# Fitting a minibinder to a winged helix-turn-helix domain

A tyrosine stands out from one helix of the target, flanked by a valine, a threonine and a histidine. The target is a winged helix-turn-helix domain-containing protein from Bacteroidales, and its partner is a 93-residue minibinder. Every structure and binding effect here is inferred by computation, and none has been measured.

Target sequence: MVTFDGITQNLSARQTDILVLLAQSIGQLVPRDEILDTVWGNSSYANSMSLNVQITYLRHILALDTTVKIISIKKKGYILQITS

Starting binder: SMEEEISEAVEELIRLAKEGNEDGVEDKLDEILERFSGENFEEVIMELGKSMLKHMKNPEMKAQLKEALESGDIEGIVDVMFQYLEELVEENQ

In silico complex, binder last:
């Protein structure tokens, strides 16, 4: 469970794992394959598409805190950006 | 309506998957998610799942998706939908 700006968000286990992985490298690109391998255990087509959906869901949840953004580098990976 | 737009989008996703067009499926999914980015995300996923359920023939997969829809298991809905699309892509490979 991750708290932003004093607000606790209800995340699934998979969503939590993704966010934790991105947060370990704030401001840096985390490759798709690394996320897929770490969170799903492999990079199958189905898992790759599921990742796209989970990122969209995380963006929706994180939109409550305008200091937090997930930047997509299409087909390469994601960057968790936090501004203060 | 969102329901009609999503029904049409699902038919296109399935058509693209049956053609083996993996990039097309990905692009269409991104389009759908952006088109409805202002809507309740969970409702969008639920409607996608309901629409896709109508096209499935595998009884085990249909049961899994139906159970996920009834319980509001967004992650489960997503997983089953993409297992189905993957299956369709592989049939064309």
């Amino acid at each position: 469970m991750v708290t932003f700006d004093g607000i606790t968000q209800n995340l699934s286990a998979r969503q939590t794992d993704i966010l934790v992985l991105l947060a370990q490298s704030i401001g840096q690109l985390v490759p798709r394959d690394e996320i897929l391998d770490t969170v799903w255990g492999n990079s199958s087509y189905a898992n790759s598409m599921s990742l796209n959906v989970q990122i969209t869901y995380l963006r929706h949840i994180l939109a409550l805190d305008t200091t937090v953004k997930i930047i997509s580098i299409k087909k390469k990976g994601y960057i968790l950006q936090i501004t203060s | 309506s969102m329901e009609e737009e999503i029904s049409e989008a699902v038919e296109e996703l399935i058509r693209l998957a049956k053609e083996g067009n993996e990039d097309g499926v990905e692009d269409k999914l991104d389009e759908i998610l952006e088109r409805f980015s202002g809507e309740n995300f969970e409702e969008v996923i639920m409607e996608l799942g309901k629409s896709m359920l109508k096209h499935m023939k595998n009884p085990e997969m249909k049961a899994q998706l139906k159970e996920a829809l009834e319980s509001g298991d967004i992650e489960g809905i997503v997983d089953v939908m993409f297992q189905y699309l993957e299956e369709l892509v592989e049939e064309n490979q």

Each round makes its swaps in the incumbent, the best binder so far, and is judged against it.

## Round 1

Q: The binder's L33 rests against the target's V53 and T56. In your opinion, does L to N at position 33 push affinity up or down?

A: Down, by prediction. The variant has no reliable placement on the target. A short, polar amide is probably a poor cover for the methyl groups of valine and threonine.

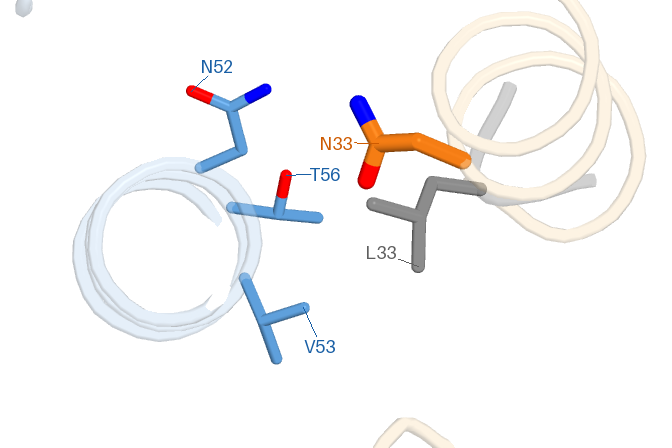
L to N at position 33, overlaid on the earlier pose near N52, V53 and T56, with the old side chain gray, the new one orange and target residues blue. Each close-up shows one of several predicted models, with close polar atoms joined by dashes; the text follows the consensus of the predictions, so the two can differ.

## Round 2

Q: The binder's E75 hydrogen-bonds to target S12 and forms a salt bridge with R14. Should I expect E to A at position 75, with L to K at position 33 beside target V53 and T56, to boost binding?

A: No, expect a decline. The modelled complex is again uncertain. Either a charge against the valine or the missing acid could be responsible.

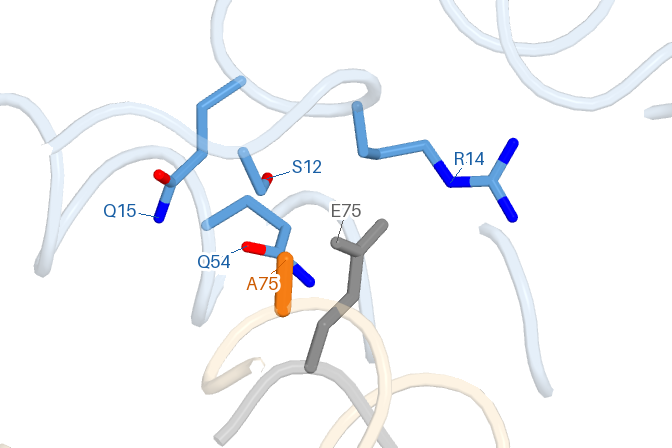
E to A at position 75, with target S12, R14, Q15 and Q54.

## Round 3

Q: Binder L29 lies against target M49 and V53, while binder E86 touches Y45 and A46 and hydrogen-bonds to their backbone. If we make L to M at position 29 and E to P at position 86, do we lose affinity?

A: No, predicted affinity is kept, though the incumbent stays. M29 only grazes the leucine's partners, and P86 touches Y45 without hydrogen bonds. The thinner contacts don't explain the even result.

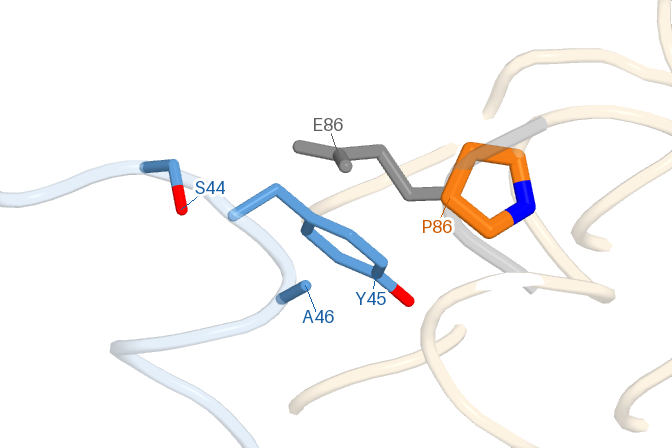
E to P at position 86, with target S44, Y45 and A46.

## Round 4

Q: Binder E42 hydrogen-bonds to target Y57. Would you say E to Q at position 42 moves affinity up or down?

A: Neither direction, the prediction suggests, so the swap is dropped. Q42 keeps the bond and leans against the tyrosine, while binder E86 loses its bond to A46. A charge seems unnecessary for pairing with Y57.

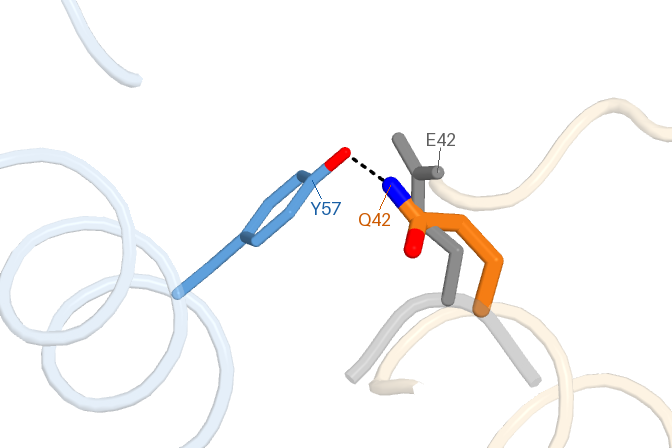
E to Q at position 42, with target Y57.

## Round 5

Q: Binder E22 sits against target Y45, and binder D30 brushes N52 and K74. Should I expect a boost from E to F at position 22 and D to Q at position 30?

A: No, a decline is predicted, and the binder's position becomes doubtful. The new ring may crowd Y45, or losing acids may weaken attraction to the target's lysines. The swaps cannot be judged separately.

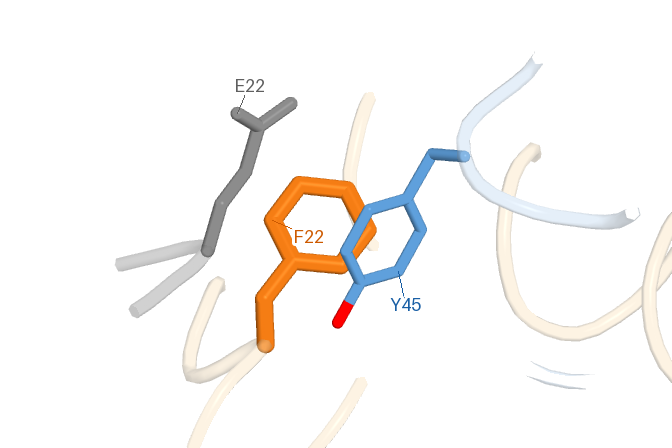
E to F at position 22, with target Y45.

## Round 6

Q: Binder D23 forms a salt bridge with target K75, and binder V25 skims Y45 and M49. Do we lose affinity with D to E at position 23 and V to I at position 25?

A: No, computed affinity holds, and the incumbent remains. I25 still only skims its neighbours, and E23 finds no lasting partner. Binder E26 loses its bridge to K75, and E86 its bonds to the target backbone. These polar links may be individually dispensable.

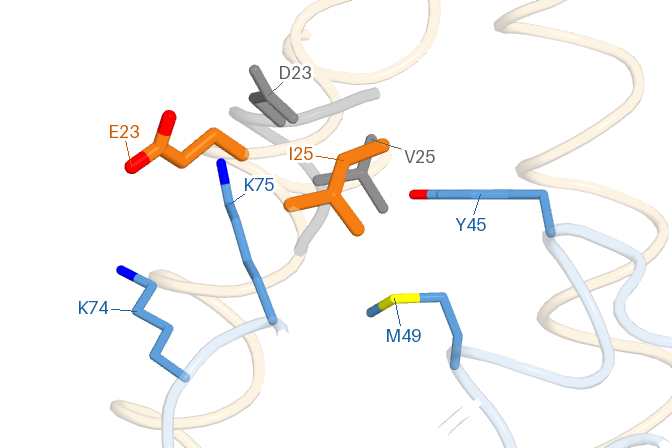
V to I at position 25 and D to E at position 23, with target Y45, M49, K74 and K75.

## Round 7

Q: Neither F36, in a binder loop, nor S51, in its third helix, has a stable target contact. Which way do F to S at position 36 and S to A at position 51 push affinity?

A: Up, by prediction, and both enter the incumbent. S36 lightly touches target H60, while A51 stays clear of the target. Serine may suit the loop, or alanine may steady the helix, but the contacts explain little.

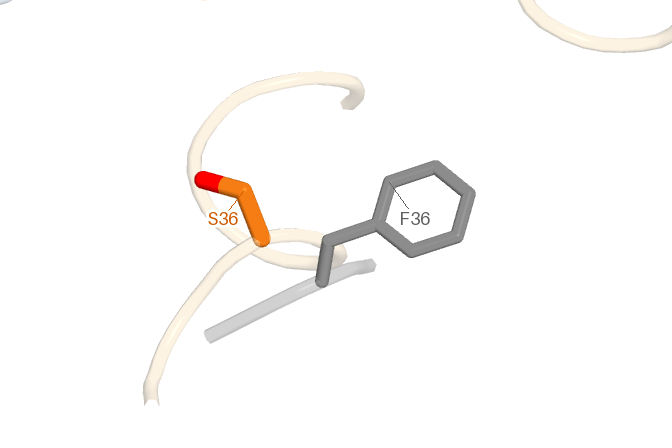
F to S at position 36, with no target residue close enough to draw.

## Round 8

Q: Binder E75 now rests against target R14, and binder E86 bonds to the backbone of Y45 and A46. Should I expect E to S at position 75 and E to P at position 86 to boost binding?

A: No, expect a decline. S75 grazes target N10 and Y57, and P86 touches only A46. Elsewhere, the binder's D79 loses its bridge to R14, F41 leaves V53, and E42 stops leaning on Y57. Such scattered changes suggest the binder has shifted.

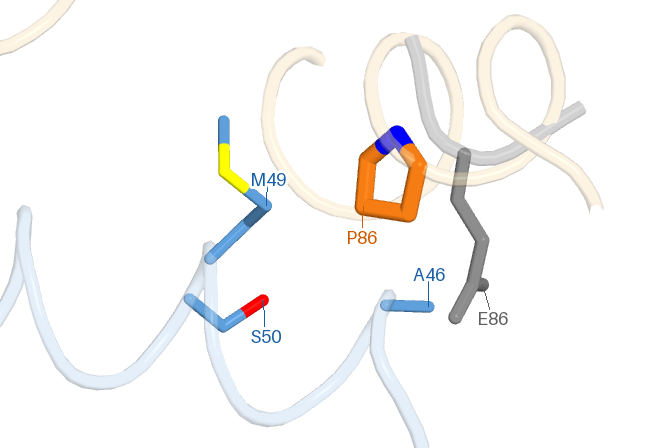
E to P at position 86, with the old binder overlaid on the new pose near target A46, M49 and S50.

## Round 9

Q: Suppose we alter only the binder's glutamate at the backbone of target Y45 and A46. Does E to N at position 86 cost affinity?

A: Yes, predicted affinity falls. N86 touches Y45 but makes neither backbone bond. Asparagine is shorter and uncharged, so probably suits this spot less well. Since rounds 3 and 6 tolerate losing those bonds, they may be only part of the reason.

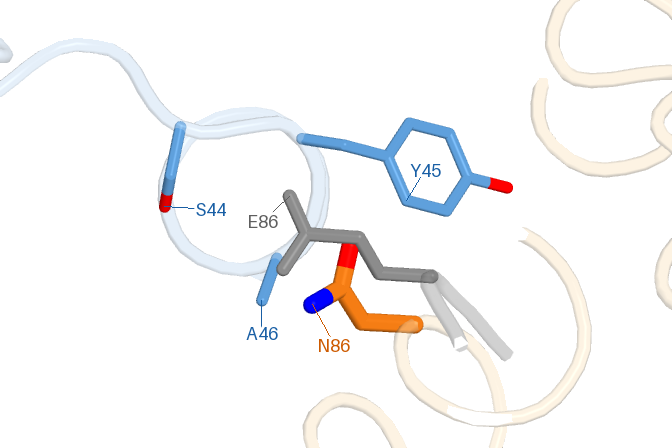
E to N at position 86, with target S44, Y45 and A46.

## Round 10

Q: Binder E75 lies along target R14. What is your view of E to S at position 75 alone: affinity up or down?

A: Down, as computed. S75 keeps touching R14 and hydrogen-bonds to target S12 and Q54, while binder D79 gains a bond to S50 and E26 meets M49. But the binder's D23, D27 and D30 lose their links to K75, K74 and N52. Local gains apparently fail to repay distant losses and the missing charge near R14.

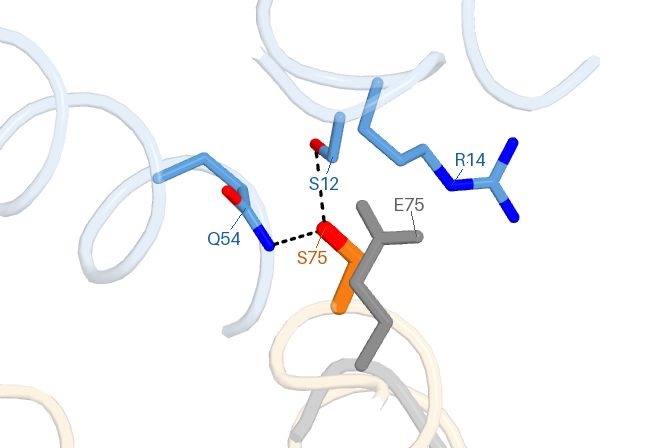
E to S at position 75, with target S12, R14 and Q54.

## Round 11

Q: Binder L33 covers target V53 and T56, and binder Q83 just reaches A46. Should I expect stronger binding from L to R at position 33 and Q to Y at position 83?

A: No, expect a steep decline, with no dependable bound arrangement. Arginine fits the pattern of polar replacements faring poorly at position 33, although the tyrosine may contribute.

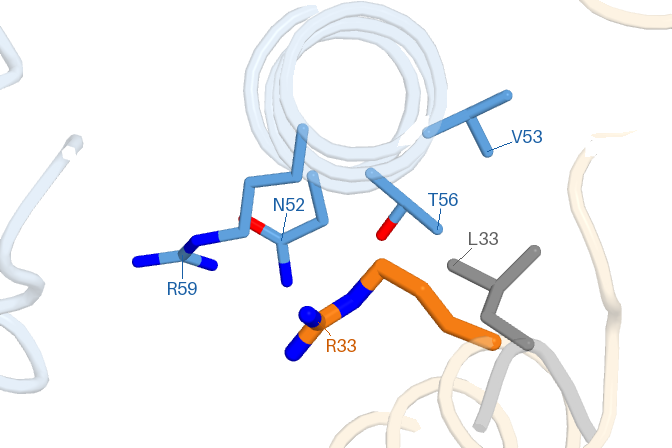
L to R at position 33, overlaid on the earlier pose near target N52, V53, T56 and R59.

## Round 12

Q: Binder E22 touches target Y45 and hydrogen-bonds to it through the backbone. If we make E to P at position 22, do we lose affinity?

A: No, we are predicted to gain it, and the swap joins the incumbent. P22 keeps the same contacts. Its compact ring may fit the tyrosine neatly while stiffening the start of the binder's second helix.

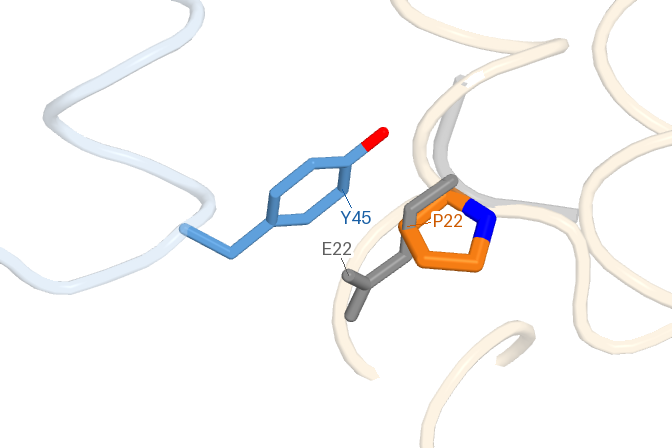
E to P at position 22, with target Y45.

## Round 13

Q: Binder F41 spans target V53, T56, Y57 and H60, while binder Q83 grazes A46. How do you see F to Y at position 41 and Q to M at position 83 moving affinity?

A: Sharply down, in the prediction. Y41 holds only V53 and Y57, and M83 still grazes A46. The binder's S36 and E42 lose their bonds to H60 and Y57, and L33 leaves N52, though E75 bonds to S12. The added hydroxyl may crowd a snug site, but it is not tested alone.

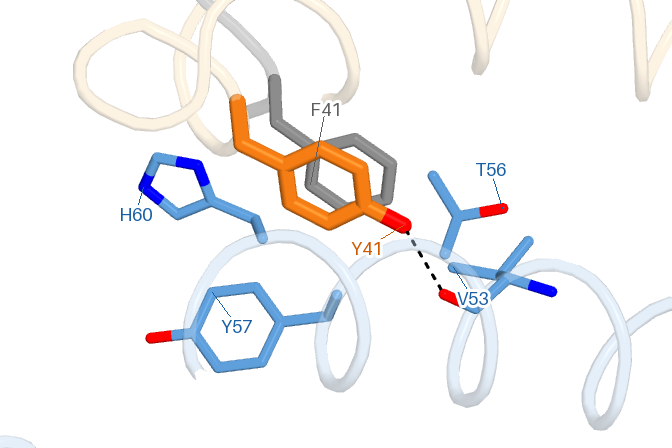
F to Y at position 41, with target V53, T56, Y57 and H60.

## Round 14

Q: Binder S36 now hydrogen-bonds to target H60, and binder L13 is away from the interface. Should I expect L to M at position 13 and S to L at position 36 to help binding?

A: No, a decline is predicted. Neither new residue engages the target. Binder E75 gains a bond to S12, but packing slips between binder L33, F41 and E42 and target N52, H60 and Y57. Leucine cannot replace serine's hydrogen bond, a plausible part of the loss.

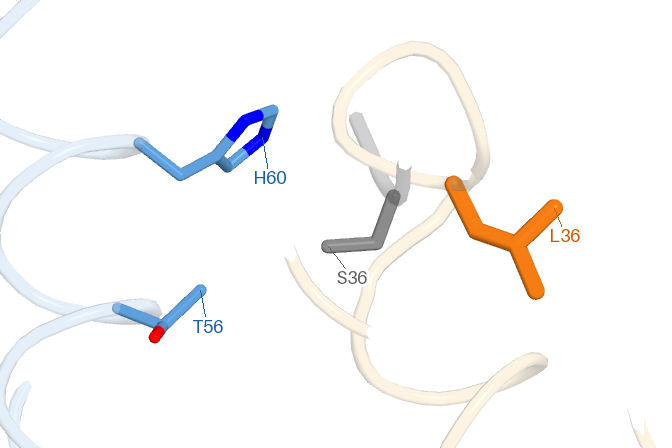
S to L at position 36, with target T56 and H60.

## Round 15

Q: Binder E42 touches and hydrogen-bonds to target Y57, while binder L48 has no regular target contact. Do E to D at position 42 and L to M at position 48 cost affinity?

A: No, computed affinity rises, and both are carried forward. D42 keeps both interactions, M48 stays off the target, and binder I74 now meets Y57. The binder's E26, L33 and S36 lose links to N52, T56 and H60. A shorter acid may draw the tyrosine closer, or methionine may adjust the binder's own packing.

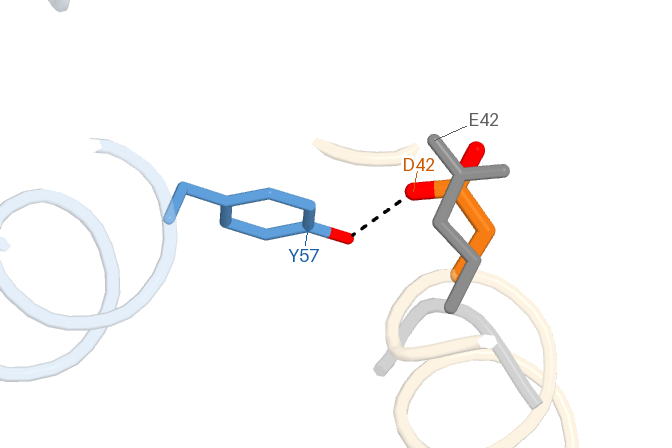
E to D at position 42, with target Y57.

## Round 16

Q: Binder F41 now contacts target V53, T56 and Y57. Does F to L at position 41 strike you as raising or lowering affinity?

A: Raising it, by prediction, so this becomes the incumbent. L41 trades V53 for H60 while keeping T56 and Y57, and binder E26 regains its bond to N52. A smaller hydrophobic group probably settles more easily here, consistent with the poor showing of the bulkier tyrosine.

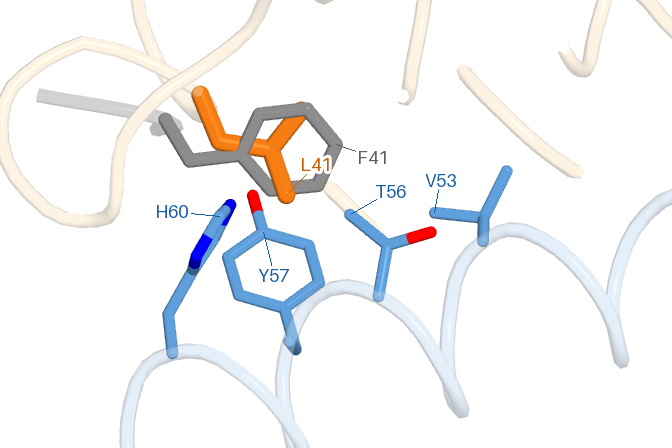
F to L at position 41, with target V53, T56, Y57 and H60.

## Round 17

Q: Binder S36 again bonds to target H60, and binder E86 to the backbone of Y45 and A46. Should I expect S to K at position 36 and E to T at position 86 to boost binding?

A: No, expect a decline. K36 has no stable partner, and T86 touches Y45 but bonds only to A46. Binder V78 leaves V53, although S37 and E75 gain bonds to H60 and S12. Both swaps remove polar contacts, so either could be the cause.

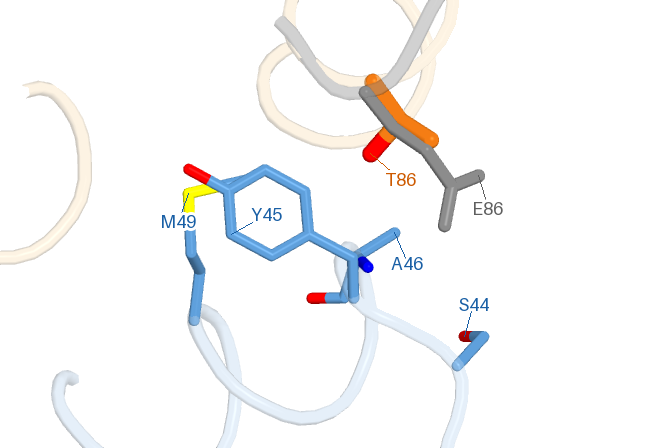
E to T at position 86, with target S44, Y45, A46 and M49.

## Round 18

Q: N58 lies in a binder loop with no lasting target contact. If we make N to D at position 58, do we lose affinity?

A: No, predicted affinity is unchanged, and the incumbent stands. D58 also stays off the target, so its charge probably has little to act on.

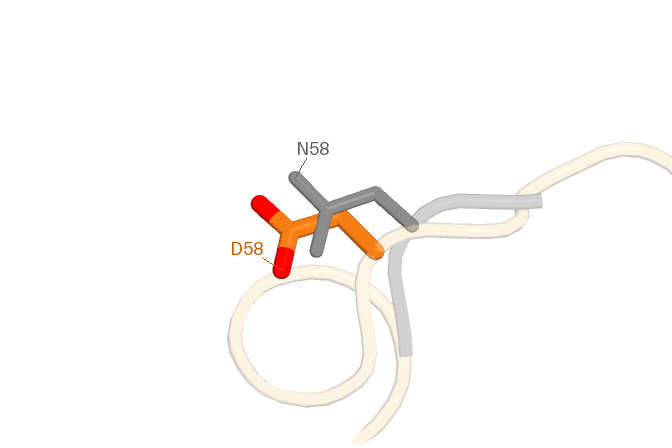
N to D at position 58, with no target residue close enough to draw.

## The resulting design

The best design is the one from round 16, carrying P22, S36, L41, D42, M48 and A51. It is predicted to bind far better than the start, with a confidently modelled interface.

Final binder: SMEEEISEAVEELIRLAKEGNPDGVEDKLDEILERSSGENLDEVIMEMGKAMLKHMKNPEMKAQLKEALESGDIEGIVDVMFQYLEELVEENQ

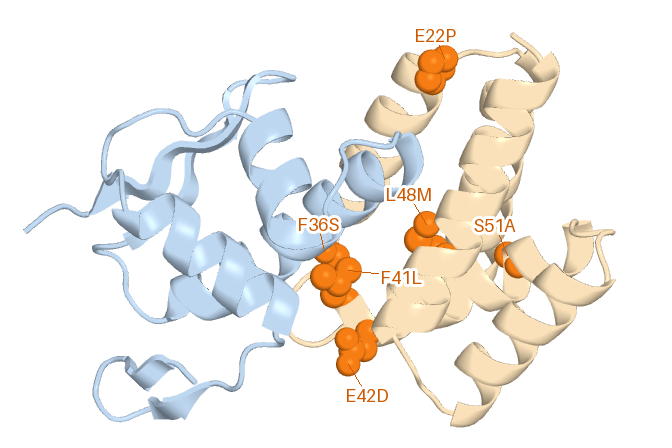
The final complex, with the target pale blue, the binder pale orange and side chains that differ from the start as orange spheres.

## What this target wants

The predictions favor a hydrophobic centre. Binder L33 covers target V53 and T56, while L41 meets T56, Y57 and H60, with I45 and I74 also against Y57. Binder L29, V78, F82 and L85 cover the stretch from A46 to V53, though only position 29 among these is tested.

Around that centre, they favor proline at binder position 22 against target Y45, a hydrogen-bonding side chain at 42 for Y57, and glutamate at 86 for the backbone of Y45 and A46. Serine at 36 suits H60, though it is always tested alongside another swap. Binder acids face the target's basic residues: E75 and D79 at R14, D23 and D27 at K74 and K75, and E26 at R32.

The predictions discourage polar or charged residues at binder position 33, serine at 75 and asparagine at 86. Evidence from paired swaps also cautions against tyrosine at 41 and large side chains at 36.